The starting design was a 90-residue helical minibinder, modelled against enamine/imine deaminase.

The target's sequence: MSNRINISSGSEWEPKIGYSRAVRIGNQVAVSGTTAPGETLNDQTRAALDTIKAALEEAGASLGDVIRTRMYLRDMSQWEQAALAHGEVFGDIRPATTILEVSSLIDPALLIEIEADAVLS

The starting binder's sequence: HDPELERLLAELRALIREMVELYETDPERVRRLFFQAFEVLRRIAERVGEEGVYRAYRRVREENGFAGGLGGSAFTMDQYLMYYERKARQ

Binder helix 4 supplied most of the interface, running past the target's W13, P37 and D50. Helix 1 lay against target E12, W13 and K16, and helix 3 against the target loop around D107. Every structure and binding effect here was computed, and none was measured.

Our first candidate was V20E/Y84V, and predicted binding was sharply reduced. V20 had rested on target E12, W13 and K16, and Y84 on target P37. No reliable pose emerged, so either the added charge or the lost ring could have been responsible.

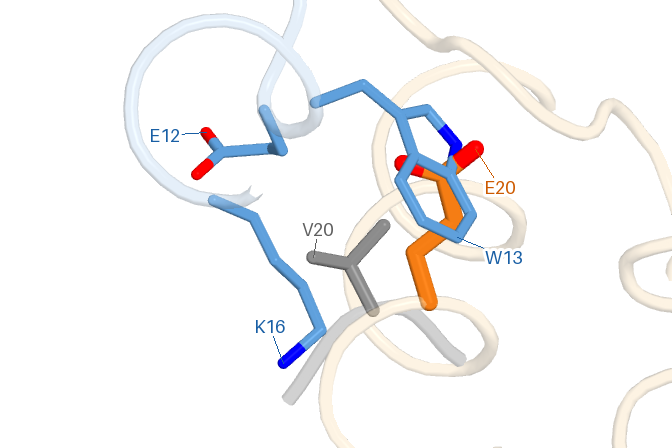
V20E overlaid on the starting pose near E12, W13 and K16, with the old side chain gray, the new one orange and target residues blue. Only one of the repeated predictions is pictured each time, with dashes for its possible hydrogen bonds; the text goes by what most predictions agree on, which may be fewer bonds.

With F75M/T76Y, predicted binding was essentially unchanged. Methionine kept target W13 but traded Y19 and I106 for I17, while tyrosine added target A109 to threonine's contacts. Losses elsewhere on helix 4 may have offset any gain, and the start remained the working design.

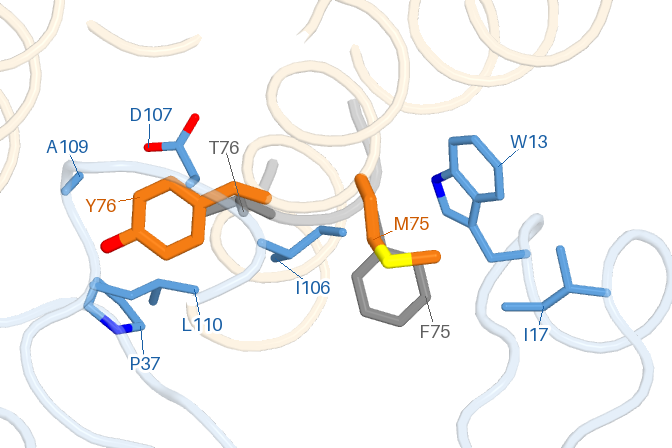
F75M/T76Y among target W13, I17, I106, D107, A109 and L110.

R86H also left computed binding about level, and was not kept. Histidine still touched target D50 and A54, but lacked arginine's salt bridge to D50 and hydrogen bond to T51. Those bonds were perhaps dispensable, or balanced by shifts elsewhere.

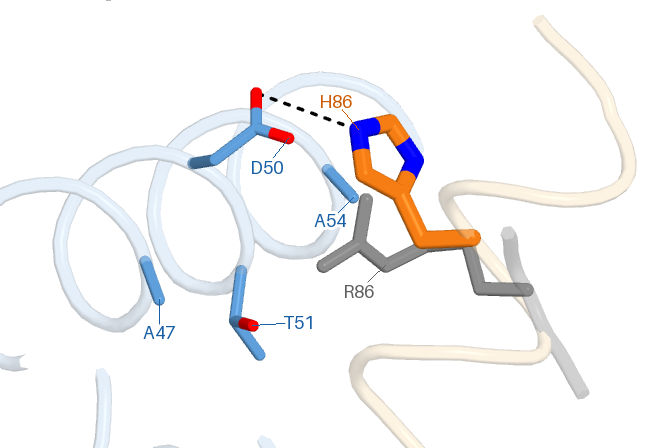
R86H beside target D50, T51 and A54.

R17H/D78L had a strongly negative predicted effect. It removed R17's salt bridge to target E12 and D78's hydrogen bond to target S11, and the binder could not be placed with confidence. Either loss might have mattered.

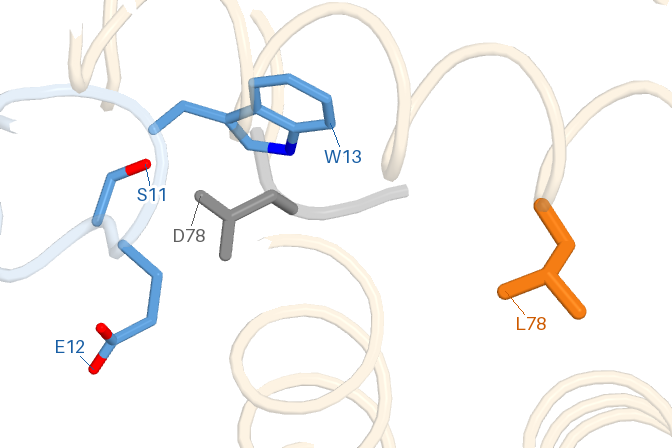
D78L overlaid on the starting pose near target S11, E12 and W13.

Next came V20F/Y23L/V53A, and computed binding went down steeply. V20 and Y23 had covered target W13 and K16, and V53 had met target P37. With all three resized and no dependable pose, the cause stayed open.

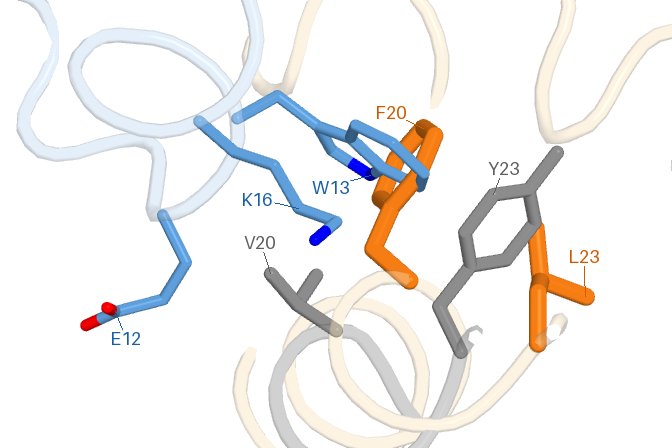
V20F/Y23L overlaid on the starting pose near target E12, W13 and K16.

Y80V, on its own, greatly reduced predicted binding. The tyrosine had lain across target A36, P37 and L110. The new pose was uncertain, but a short valine probably could not span those two loops.

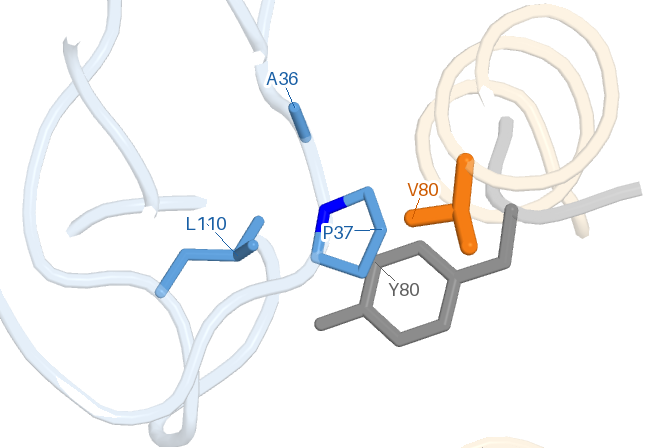
Y80V with target A36, P37 and L110.

For Y84K, the predicted effect was strongly negative, with no convincing complex. Y84 had leaned on target P37. Aromatic faces pack well against proline rings, and a flexible, charged lysine was presumably a poor substitute.

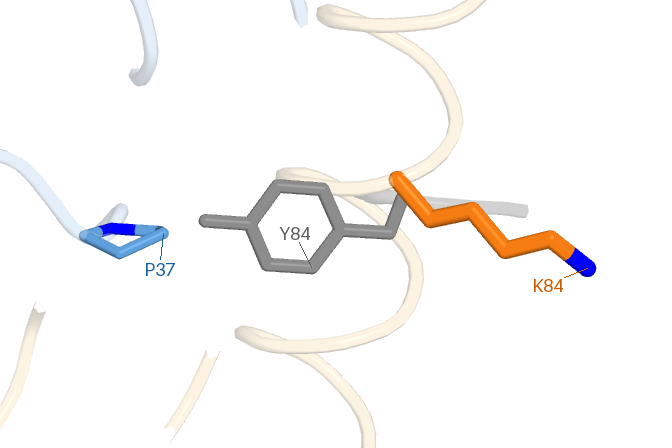
Y84K next to target P37.

Y80L sent computed binding far down and left the pose unresolved. Leucine is longer than valine and still hydrophobic, which suggested that target A36, P37 and L110 called for tyrosine's reach or flat shape.

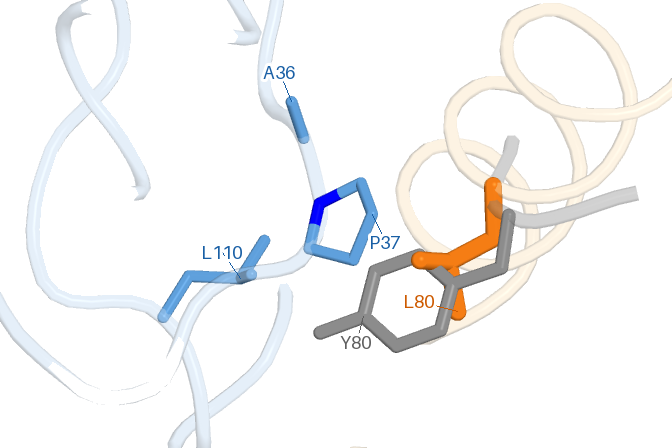
Y80L facing target A36, P37 and L110.

After Y57R, predicted binding barely moved. A hydrogen bond to target D107 became a salt bridge, and contact with target A109 survived. Binder R61 already paired with D107, so another positive charge may have added little. The working design kept its tyrosine.

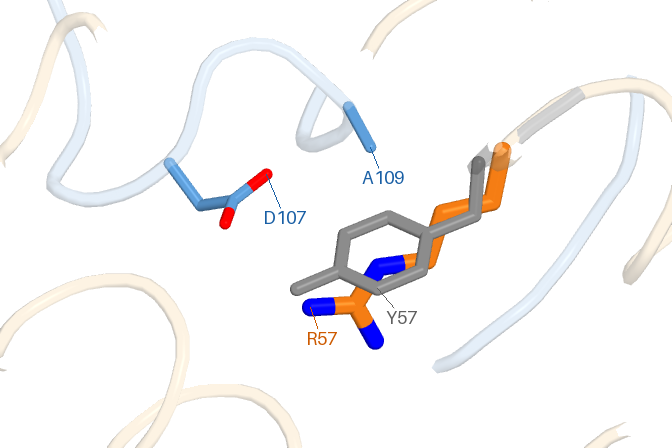
Y57R beside target D107 and A109.

The candidate R13S/S73Y reduced predicted binding severely. R13 had only grazed target G10, whereas S73 had hydrogen-bonded to target D107. A bulky ring may have crowded that bond out, though the mutations were not separated and no trustworthy pose showed it.

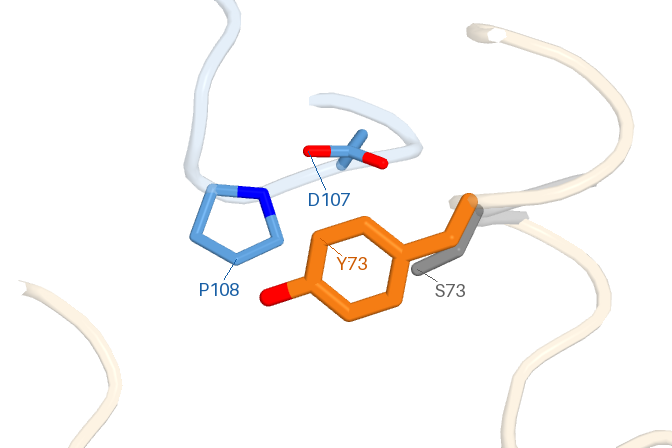
S73Y near target D107 and P108.

With R13Y/A74Y, computed binding fell heavily and the binder found no clear placement. The original residues had merely brushed target G10 and W13, respectively, so lost contacts explained little. There may have been no room for one of the rings.

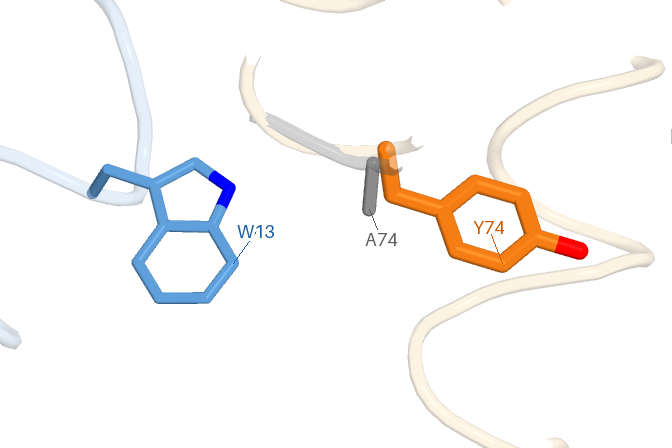
A74Y next to target W13.

D78I had a large negative predicted effect, again without a reliable pose. Aspartate had touched target W13 and hydrogen-bonded to S11. Isoleucine's side chain, like leucine's earlier, could not make that bond, pointing to a need for a polar partner here.

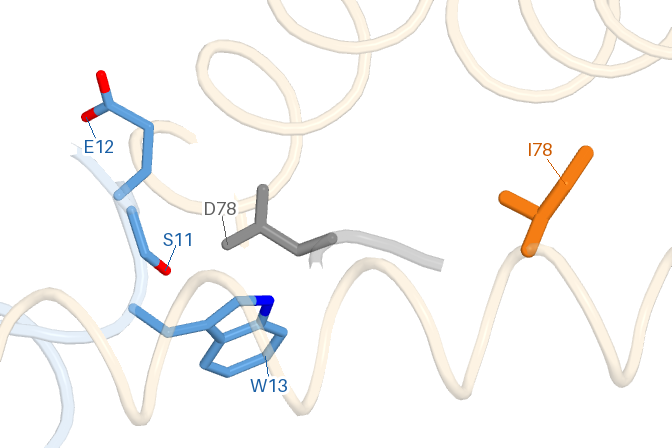
D78I overlaid on the starting pose near target S11, E12 and W13.

Then came G68N, and predicted binding was greatly improved. The glycine, in a binder loop, had scarcely reached target I106 and P108. Asparagine settled against I106 and hydrogen-bonded to the backbone of target L105 and I106. A side-chain amide suits exposed backbone, and it plausibly gave this loop an anchor. This became the working design.

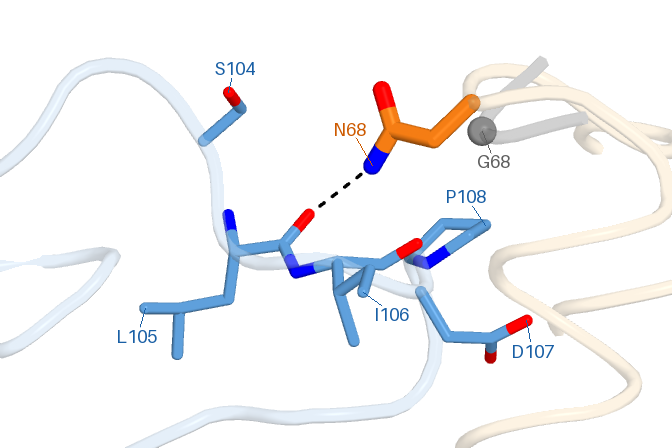
G68N along the target loop from S104 to P108.

On that background, Y23S/V53N/Y83H drove computed binding far down. Serine hydrogen-bonded to target K16, and asparagine to the backbone of target E39. But position 23 lost its packing on target W13, position 83 lost target A47, and binder N68 lost its bonds to the target backbone. The new polar contacts apparently could not compensate.

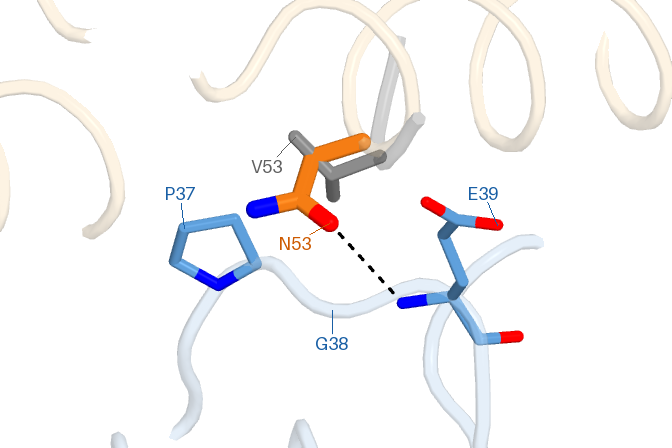
V53N beside target P37, G38 and E39.

For D78P/R86I, predicted binding was much reduced, and no credible pose remained. Neither new side chain could keep the polar bonds, from D78 to target S11 or from R86 to target D50 and T51. Proline may also have distorted helix 4.

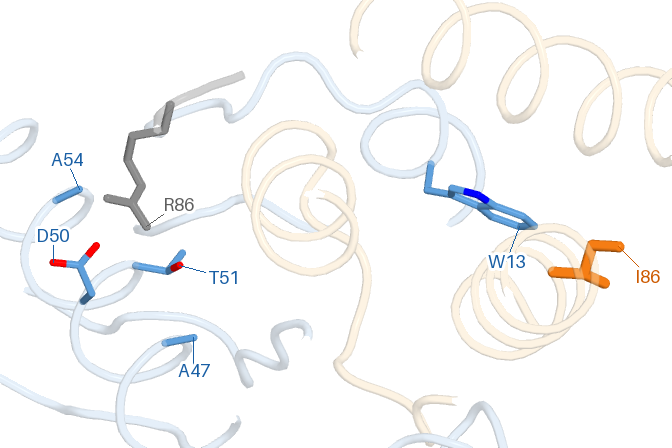
R86I overlaid on the working design's pose near target D50, T51 and A54.

V60S/D78E improved predicted binding and was carried forward. Serine gave up valine's contact with target P108 but stayed against A109 and hydrogen-bonded to its backbone. Glutamate left target W13, preserved the bond to S11 and reached the backbone of E12, despite that residue's like charge. Backbone bonding may have outweighed those costs, although neither mutation was tested alone.

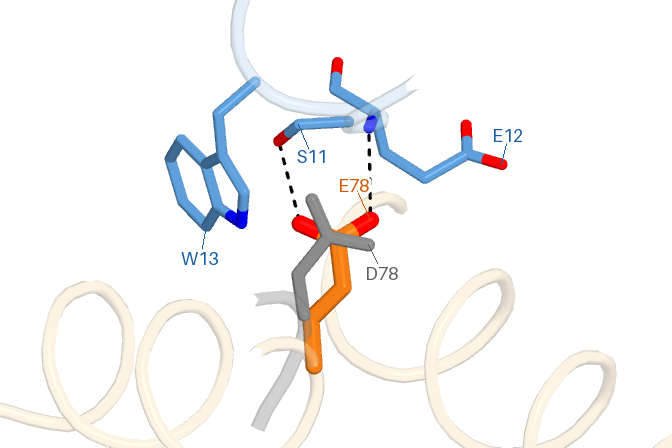
D78E among target S11, E12 and W13.

With E4A/V53A/A74I, computed binding went up, and all three joined the working design. Position 4 had no stable target contact before or after. A53 let go of target P37 but kept G38, while I74 packed against target W13, which alanine had hardly reached. Binder E24 also gained a salt bridge to target K16. Better coverage of the tryptophan was a plausible explanation, but the credit could not be assigned.

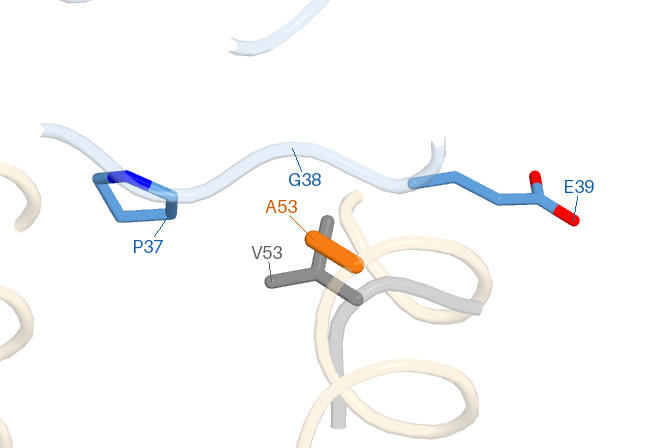
V53A near target P37, G38 and E39.

The best design overall therefore carried E4A/V53A/V60S/G68N/A74I/D78E, with a confidently modelled interface and predicted binding far above the start.

Its sequence: HDPALERLLAELRALIREMVELYETDPERVRRLFFQAFEVLRRIAERVGEEGAYRAYRRSREENGFANGLGGSIFTMEQYLMYYERKARQ

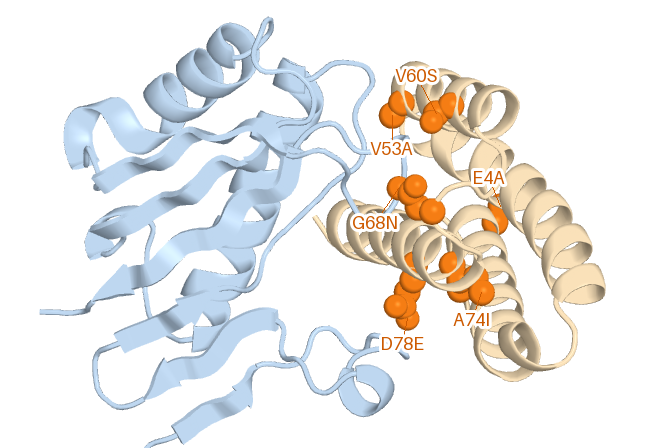
The whole final complex, with the target pale blue, the binder pale orange and the mutated side chains as orange spheres.

So what did this target want? The predictions favored aromatic side chains at binder positions 80 and 84, against target P37. Around target W13 they favored a hydrophobic cover of V20, Y23, I74 and F75, although those positions only changed in combinations. They also favored polar groups that reached the target's loop backbone: most clearly asparagine at 68, and jointly serine at 60 and glutamate at 78. Binder positions 57, 75, 76 and 86 tolerated some substitution without gain.

What the predictions disfavored was an aliphatic residue at 80, lysine at 84, or a nonpolar residue at 78 that could not bond to target S11. Less certainly, they argued against shrinking Y23 or putting a bulky tyrosine at 73 or 74.